Editing a nanobody against a Proteus mirabilis CPCC family cysteine-rich protein

The starting design is a 121-residue nanobody, numbered sequentially rather than by an antibody scheme.

Starting design: QVQLQESGGGLVQAGGSLRLSCAASRSDYFILDANWYRQPPGMQRELVATIIGARFTIYADSVKGRFTISRDRARNTVYLQMNSLKPEDTGVYYCNAELVYRPKLDPGDYWGQGTQVTVSS

Target, the CPCC family cysteine-rich protein (possibly one domain of it): MESFNFSKLIKNSYLERRIKEITGNDIIILNHKDESIIGVSCIACNYIVFESKEDAYYEICPVCMWQNDGKKDNEYSGSNHCTLNDYKNTDEFRKKLILGNEKYVKNIKAI

Here is the predicted structure of the unmutated complex.
Amino acid sequence: MESFNFSKLIKNSYLERRIKEITGNDIIILNHKDESIIGVSCIACNYIVFESKEDAYYEICPVCMWQNDGKKDNEYSGSNHCTLNDYKNTDEFRKKLILGNEKYVKNIKAI
Amino acid sequence: QVQLQESGGGLVQAGGSLRLSCAASRSDYFILDANWYRQPPGMQRELVATIIGARFTIYADSVKGRFTISRDRARNTVYLQMNSLKPEDTGVYYCNAELVYRPKLDPGDYWGQGTQVTVSS
């Protein structure tokens, strides 16, 4: 299927499902596995959502909605109107992490 | 109350180009996945293009190679660049997208009211 612009960050299972829903085609994407996805993680939720640091600059994470403006810990983020630590302690954020995400892979490399 | 708002439609000669834009009416709603549909005169609404994530795109066969869906995350806007337009591309074009209200982190599905595209021979 040559009509698709391949994603480097989105899980194959999600793409395969959406392609079936939109086109009716049953396809299997073979060019990467979820564990081999490489990119830049959101500092708040640790999902791999950006292809590079340049793409991440001041961009809003599509998983947790934190705007990645370089602020961390207890540094006040003007873009987010709070600190990173406060953002991560909200009930909404904690619920999102427990539910997980069907599109993106979390960077949880524990060795 | 949030809506998707399309712009950029109009009358154009066959072979011409148009660029449609789709944006949320409120700045605290953010576009995730997005679609363009069209409804030709007297016909059912049909999918034209979709964008999933940053750049995964799917096109209807009738527009492949001529139309390009894209997004600008900084402007929170989705575009449809339509080149080499044909009279059969005439119709009302609708933006459809998943929007997230930032404080709630839960996406919802939204539609615009449509923008007319008329391609004359």
């Amino acid at each position: 299927m040559e009509s698709f612009n391949f994603s480097k960050l989105i899980k194959n299972s999600y793409l395969e499902r959406r392609i079936k829903e939109i086109t009716g085609n049953d396809i299997i994407i073979l060019n990467h596995k979820d564990e081999s996805i490489i990119g830049v993680s959101c500092i708040a939720c640790n999902y791999i959502v950006f292809e590079s640091k340049e793409d991440a600059y001041y961009e809003i994470c599509p998983v947790c909605m934190w705007q990645n403006d370089g602020k961390k810990d207890n540094e006040y983020s003007g873009s987010n109107h709070c600190t990173l630590n406060d953002y991560k302690n909200t009930d909404e954020f904690r619920k999102k992490l427990i539910l997980g995400n069907e599109k993106y892979v979390k960077n949880i490399k524990a060795i | 109350q949030v809506q998707l708002q399309e712009s950029g439609g109009g009358l154009v000669q066959a072979g011409g180009s148009l660029r449609l834009s789709c944006a949320a009416s409120r700045s605290d709603y953010f576009i995730l996945d997005a679609n363009w549909y069209r409804q030709p005169p007297g016909m059912q609404r049909e999918l034209v293009a979709t964008i999933i994530g940053a750049r995964f795109t799917i096109y209807a066969d009738s527009v492949k190679g001529r139309f390009t869906i894209s997004r600008d995350r900084a402007r929170n806007t989705v575009y449809l660049q339509m080149n080499s337009l044909k009279p059969e591309d005439t119709g009302v074009y609708y933006c459809n997208a998943e929007l997230v209200y930032r404080p709630k982190l839960d996406p919802g599905d939204y539609w615009g009211q449509g923008t007319q595209v008329t391609v004359s021979s």

All structures and binding changes here are computed predictions, not observations. The binder's CDR2 lies against the target's N-terminal loop and the helix carrying Tyr14 to Ile22. CDR1 reaches target Ile60, Pro62 and Lys103, while CDR3 covers Met65. Each round edits the best design so far, called the parent. Edited positions are the binder's, and the residues they contact are the target's.

1. D33V+Y59W. Asp33 hydrogen-bonds to Tyr14 and forms a salt bridge with Lys103, while Tyr59 grazes Ser3. The variant is predicted to bind far worse than the parent, and no reliable pose emerges. Valine cannot replace the polar bonds of aspartate, though the bulky tryptophan may share the blame.

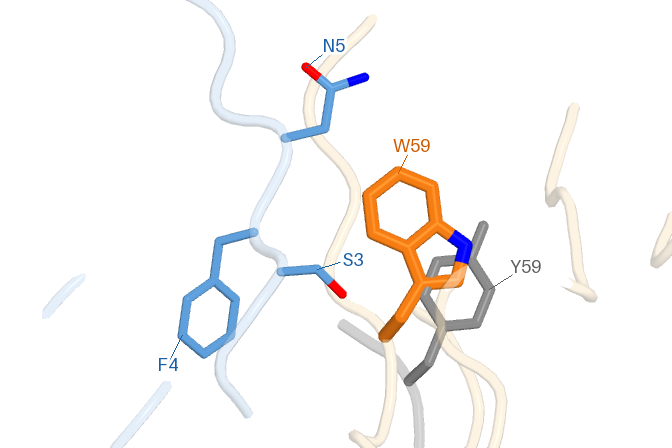
Y59W near target Ser3, Phe4 and Asn5, with the old side chain gray, the new one orange and target residues blue, as in all close-ups. Throughout, dashed lines are the polar contacts of just the one model drawn; the text counts only contacts that most of the models share.

2. L32F. Leu32 rests on Pro62. The modelled complex is about as stable as before, so the parent stays. Phe32 keeps Pro62 and reaches Met65, suggesting room for a nonpolar ring but little reward.

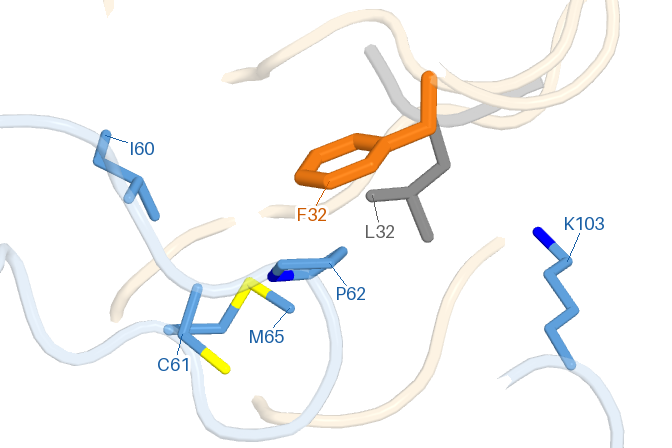
L32F with target Ile60, Cys61, Pro62, Met65 and Lys103.

3. K104H. Lys104 only brushes Glu92. According to the prediction, the variant binds much like the parent, and it is not kept. His104 hydrogen-bonds to the Asn80 backbone and leans on Tyr87, but binder Asp33 and Arg102 lose their bonds to Tyr14 and Asn80. Gains and losses may cancel.

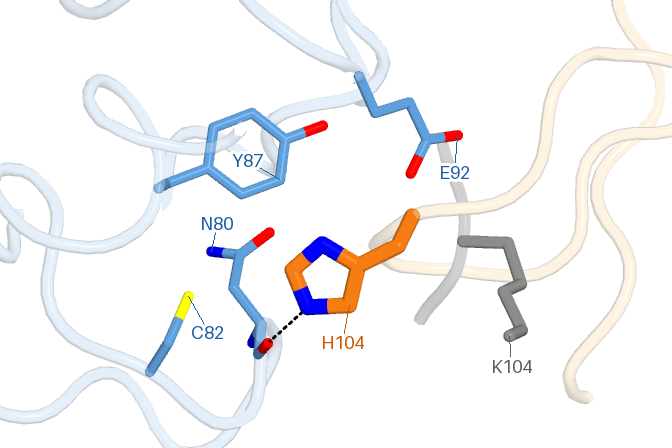
K104H near target Asn80, Cys82, Tyr87 and Glu92, with the old binder laid onto the new pose.

4. L105P. Leu105 lies against Met65, Glu92 and Lys96, and its backbone hydrogen-bonds to Lys96. The computed binding verdict is steady, and the parent stays. Pro105 retains Met65 and the backbone bond while adding Tyr87, so a compact nonpolar ring seems an adequate substitute.

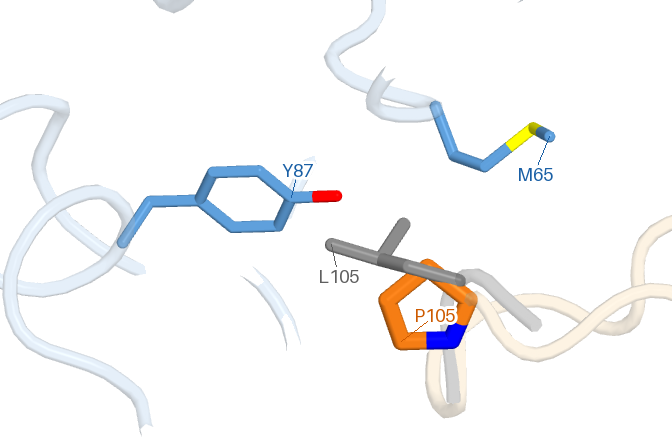
L105P beside target Met65 and Tyr87, with the old binder laid onto the new pose.

5. F56L+I58P. Phe56 nestles against Phe4 through Ser7 and Leu15, and Ile58 meets Phe4, Ile19 and Ile22. The target is expected to be bound far more weakly than by the parent, with no dependable pose. Leucine offers less surface and proline may distort the backbone, but their effects cannot be separated.

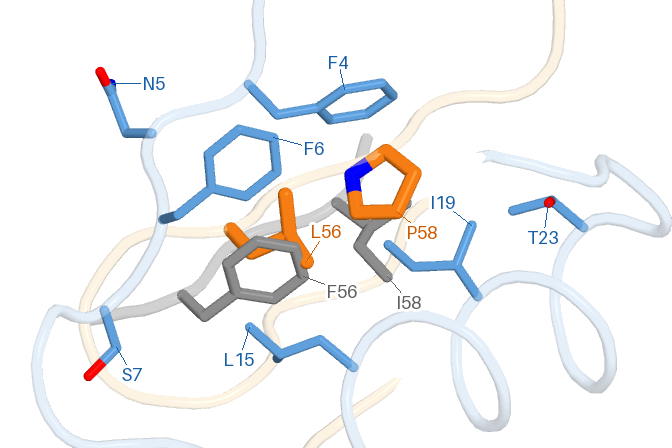
F56L+I58P with target Phe4 through Ser7, Leu15, Ile19 and Thr23.

6. L32R+G53M. Leu32 contacts Pro62, and Gly53 lies just within reach of Ile10 and Tyr104. The predicted complex is far less stable, and its pose is uncertain. Arginine brings charge to a nonpolar patch, and methionine adds bulk where there was no side chain. Either could be responsible.

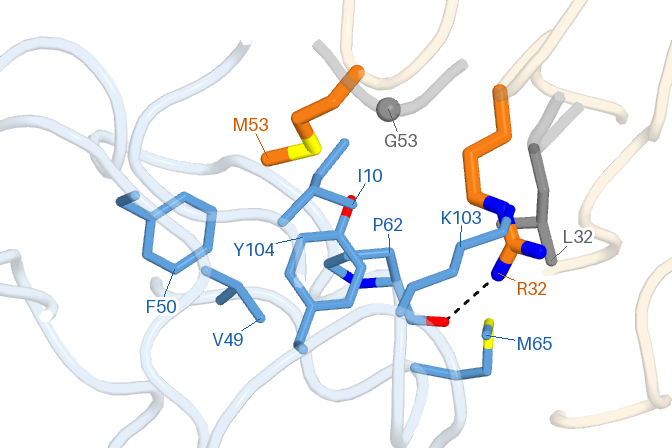
L32R+G53M with target Ile10, Val49, Phe50, Pro62, Met65, Lys103 and Tyr104.

7. I58R. Ile58 sits among Phe4, Ile19 and Ile22. The prediction has this variant binding far worse than the parent, without a settled pose. This single edit suggests that the hydrophobic patch cannot accommodate a long, charged side chain.

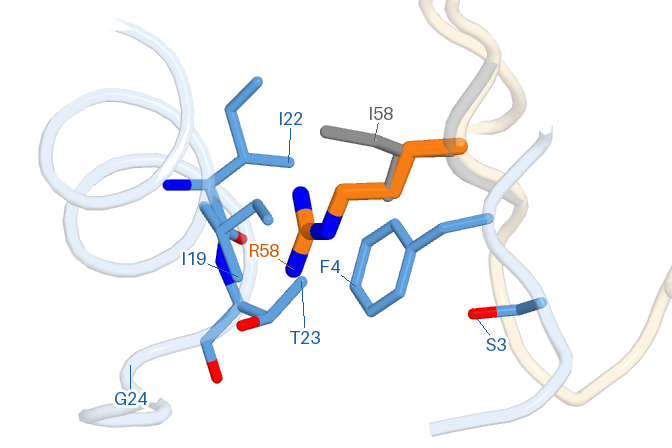
I58R near target Ser3, Phe4, Ile19, Ile22, Thr23 and Gly24, with the variant laid onto the parent's pose.

8. F56N+E98L. Phe56 covers the N-terminal loop and Leu15, and Glu98 pairs with Lys103. Predicted binding worsens, and the pair is dropped. Asn56 touches only Ser7, hydrogen-bonding to its backbone, and Leu98 hardly reaches Lys103. Losing the aromatic packing, the salt bridge or both plausibly outweighs the new bond.

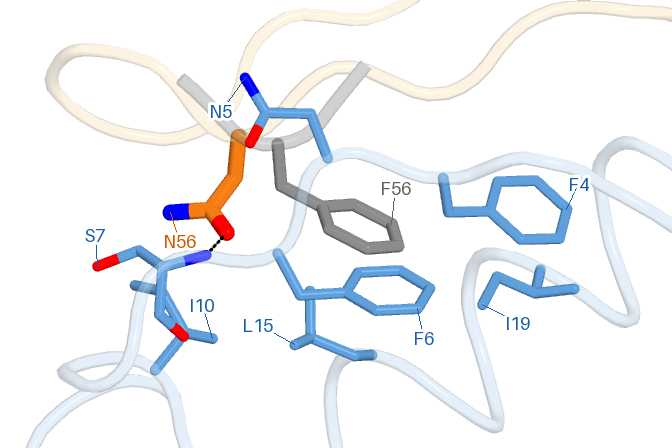
F56N with target Phe4 through Ser7, Ile10, Leu15 and Ile19.

9. D33E+Y59K. Asp33 engages Tyr14 and Lys103, while Tyr59 skims Ser3. The target is predicted to be bound better, and this variant becomes the parent. Glu33 keeps both partners and adds a salt bridge to Arg18, probably through its longer reach. Lys59 makes a backbone-to-backbone hydrogen bond with Ser3, which binder Asp61 now also bonds to. Either edit may supply the gain.

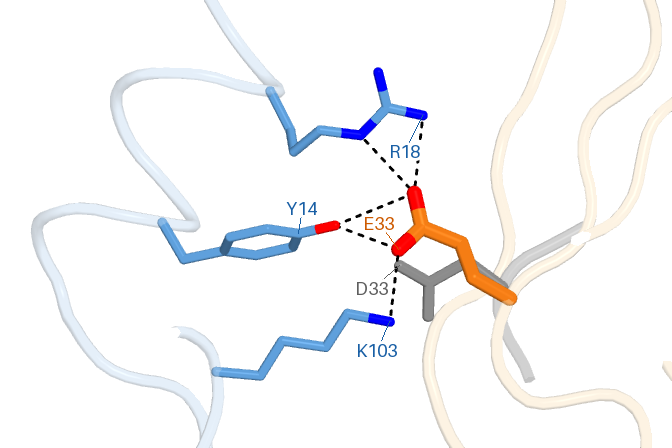
D33E with target Tyr14, Arg18 and Lys103.

10. F30H+R102G. In the new parent, Phe30 lies on Ile60 and Met65. Arg102 touches Ile60 and hydrogen-bonds to Gln67, Asn80 and the Met65 backbone. The computed complex is less stable, so neither edit is kept. His30 retains only Ile60, Gly102 scarcely meets Met65, and binder Leu105 slips off Met65 and Glu92. Losing arginine's bonds is a likely cost, though histidine may contribute.

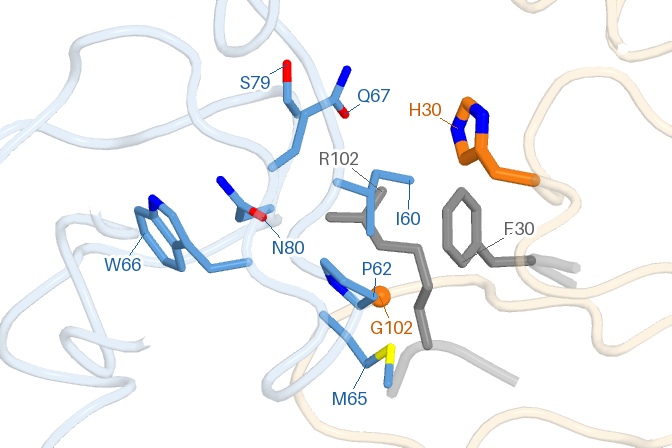
F30H+R102G with target Ile60, Pro62, Met65, Trp66, Gln67, Ser79 and Asn80.

11. E33Q+I58R. Glu33 bonds to Tyr14, Arg18 and Lys103, and Ile58 contacts Phe4, Arg18, Ile19 and Ile22. The variant is predicted to bind far worse than the parent and finds no trustworthy pose. Glutamine removes the charge needed for salt bridges, but I58R alone was enough for such a drop in round 7, so the cost of E33Q is unknown.

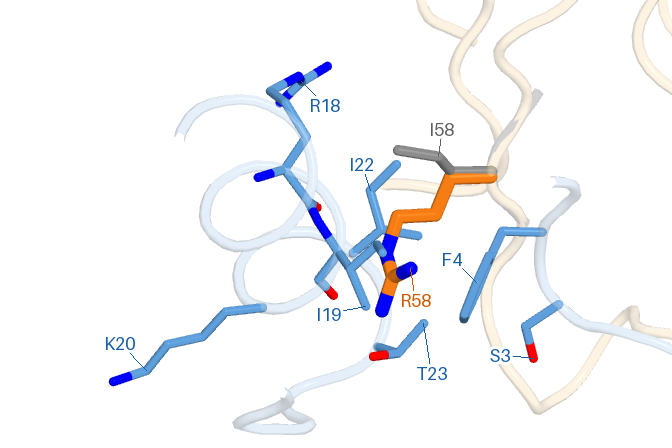
I58R near target Ser3, Phe4, Arg18, Ile19, Lys20, Ile22 and Thr23, with the variant laid onto the parent's pose.

12. K104H. The edit from round 3 returns on the current parent, where Lys104 still only grazes Glu92. The modelled verdict is worsened binding, and the parent stays. His104 now makes no lasting contact, although binder Pro107 gains Met65. The contacts do not readily explain the decline, but the edit's effect appears to depend on its background.

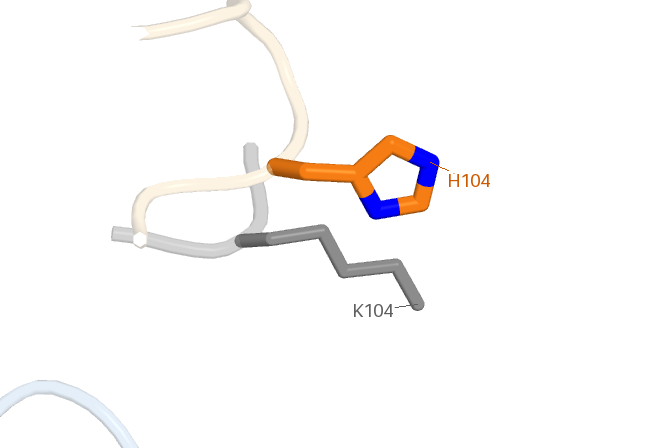
K104H, with no target residue close enough to be drawn.

13. F30Y+A54L. Phe30 rests on Ile60 and Met65, and Ala54 has no consistent partner. The target is expected to be bound better than by the parent, and both edits carry forward. Tyr30 keeps that packing, adds Pro62 and hydrogen-bonds to the Ile60 backbone, while Leu54 reaches Glu59. The added hydroxyl and the larger aliphatic surface could each help, despite binder Arg102 losing its bond to Asn80.

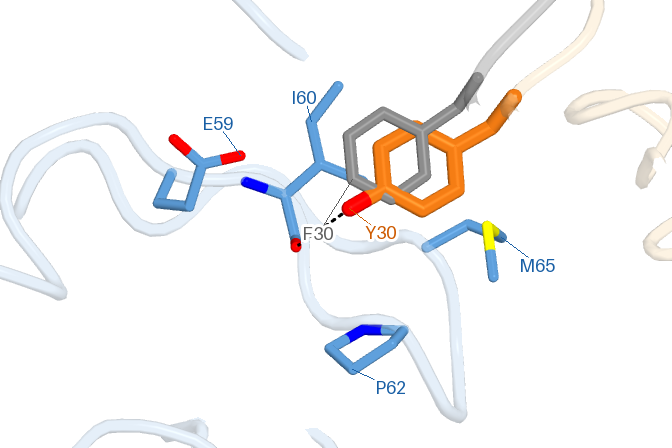
F30Y with target Glu59, Ile60, Pro62 and Met65.

14. P107S. Pro107 makes no stable contact. The predicted complex is more stable, making this the new parent. Ser107 settles against Met65. Elsewhere, binder Tyr30 leaves Met65 and hydrogen-bonds to Glu59, Leu54 meets Asp55, and Glu98 loses its salt bridge to Lys103. Removing proline's constraint may let the loops seat better, although the mixed contact changes leave this uncertain.

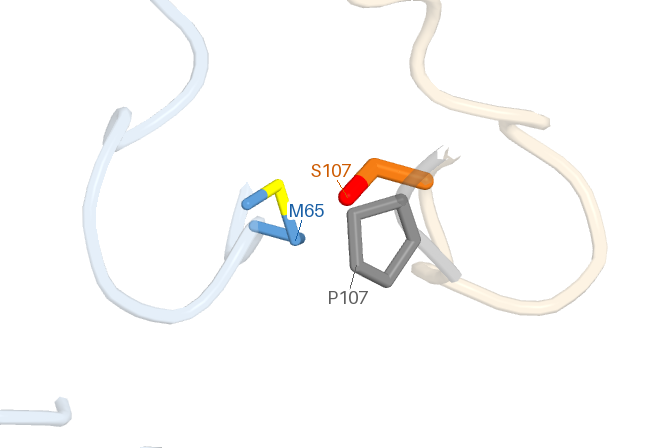
P107S beside target Met65, with the old binder laid onto the new pose.

15. T50H+F56Y. Thr50 hydrogen-bonds to Arg18 and touches Ile22, while Phe56 lies against the N-terminal loop and Leu15. By the prediction, the variant binds far worse than the parent. The pose shifts, leaving His50 just brushing Ser7 and Tyr56 without a lasting partner. Both side chains grow, so crowding at either could displace CDR2.

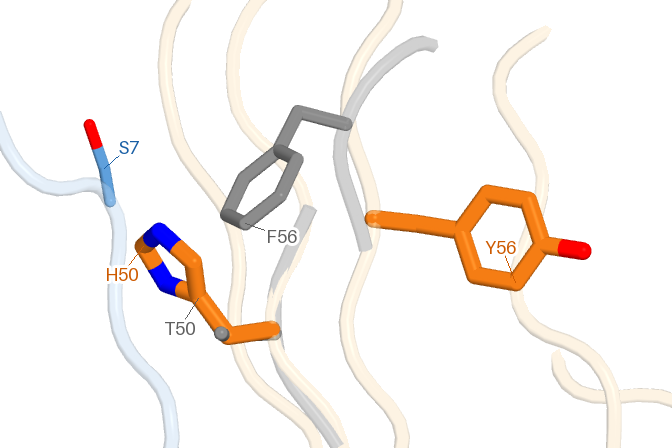
T50H+F56Y with target Ser7, the old binder laid onto the new pose.

16. Y30W+L105Q. Tyr30 bonds to Glu59 and lies on Ile60. Leu105 contacts Met65, Trp66, Asn80 and Tyr87, with a backbone bond to Lys96. Computed binding is far worse, and the pair is dropped. Trp30 keeps only Ile60, and binder Arg71 loses its salt bridge to Glu59. Gln105 gains hydrogen bonds to Asn80 but gives up Trp66. The cost may come from releasing Glu59 or from placing an amide on a largely nonpolar surface.

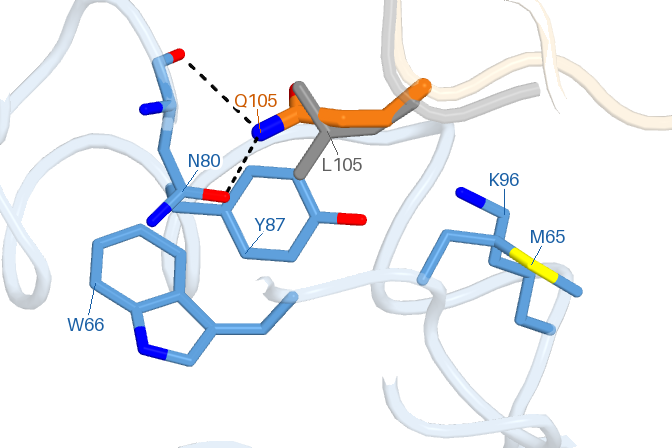
L105Q with target Met65, Trp66, Asn80, Tyr87 and Lys96.

17. L32Y. Leu32 now touches both Pro62 and Met65. The target is predicted to be bound far worse than by the parent. Tyr32 keeps Pro62 and hydrogen-bonds to the Ile60 backbone, but loses Met65. Since phenylalanine was tolerated in round 2, the hydroxyl may be the problem, although the parent has also changed and may leave less room for a ring.

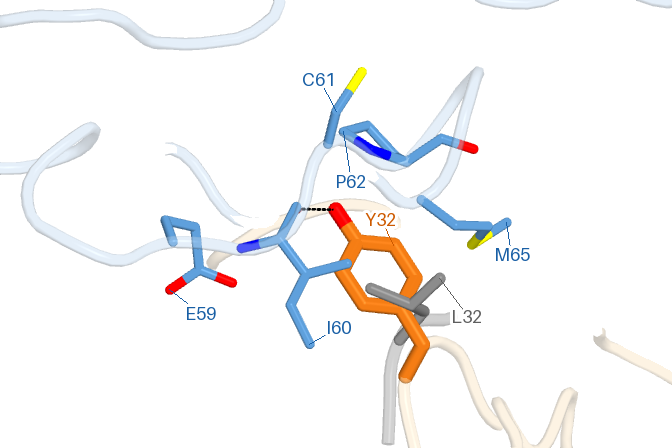
L32Y with target Glu59, Ile60, Cys61, Pro62 and Met65.

The best design overall comes from round 14 and carries F30Y+D33E+A54L+Y59K+P107S. It is predicted to bind far better than the start, with moderate confidence in the modelled interface.

Final design: QVQLQESGGGLVQAGGSLRLSCAASRSDYYILEANWYRQPPGMQRELVATIIGLRFTIKADSVKGRFTISRDRARNTVYLQMNSLKPEDTGVYYCNAELVYRPKLDSGDYWGQGTQVTVSS

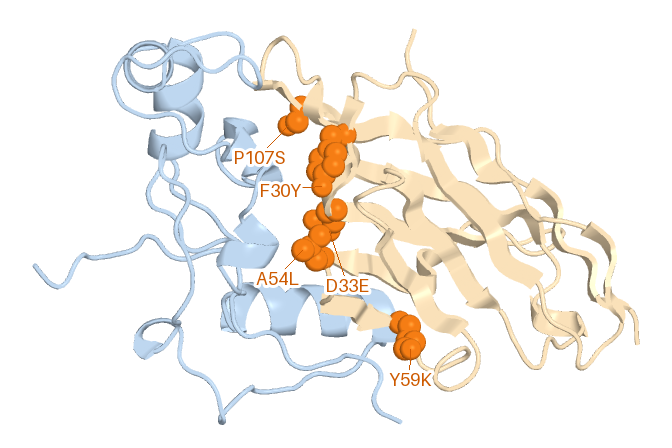
The whole final complex, with the target pale blue, the binder pale orange and side chains that differ from the start as orange spheres.

The predictions favor a hydrophobic CDR2 anchor, with binder Phe56 against the target's N-terminal loop and Leu15, and Ile58 among Phe4, Ile19 and Ile22. Beside it, they favor an acid at binder position 33, preferably glutamate, facing Tyr14, Arg18 and Lys103. On the target's Glu59 to Met65 stretch, the best design places a hydrogen-bonding aromatic at 30, leucine at 32 and arginine at 102, with nonpolar Leu105 against Met65 and Tyr87. Leu54 and Lys59 belong to favored pairs, whereas the benefit of a small, flexible serine at 107 is seen on its own.

The clearest things to avoid are arginine at 58 and tyrosine at 32. Replacing Phe56, neutralizing position 33, enlarging Thr50 or Gly53 and removing Arg102 also look unfavorable, though each was tried only alongside another edit. In these models, a new hydrogen bond is no assurance of a gain when it comes at the expense of nonpolar packing.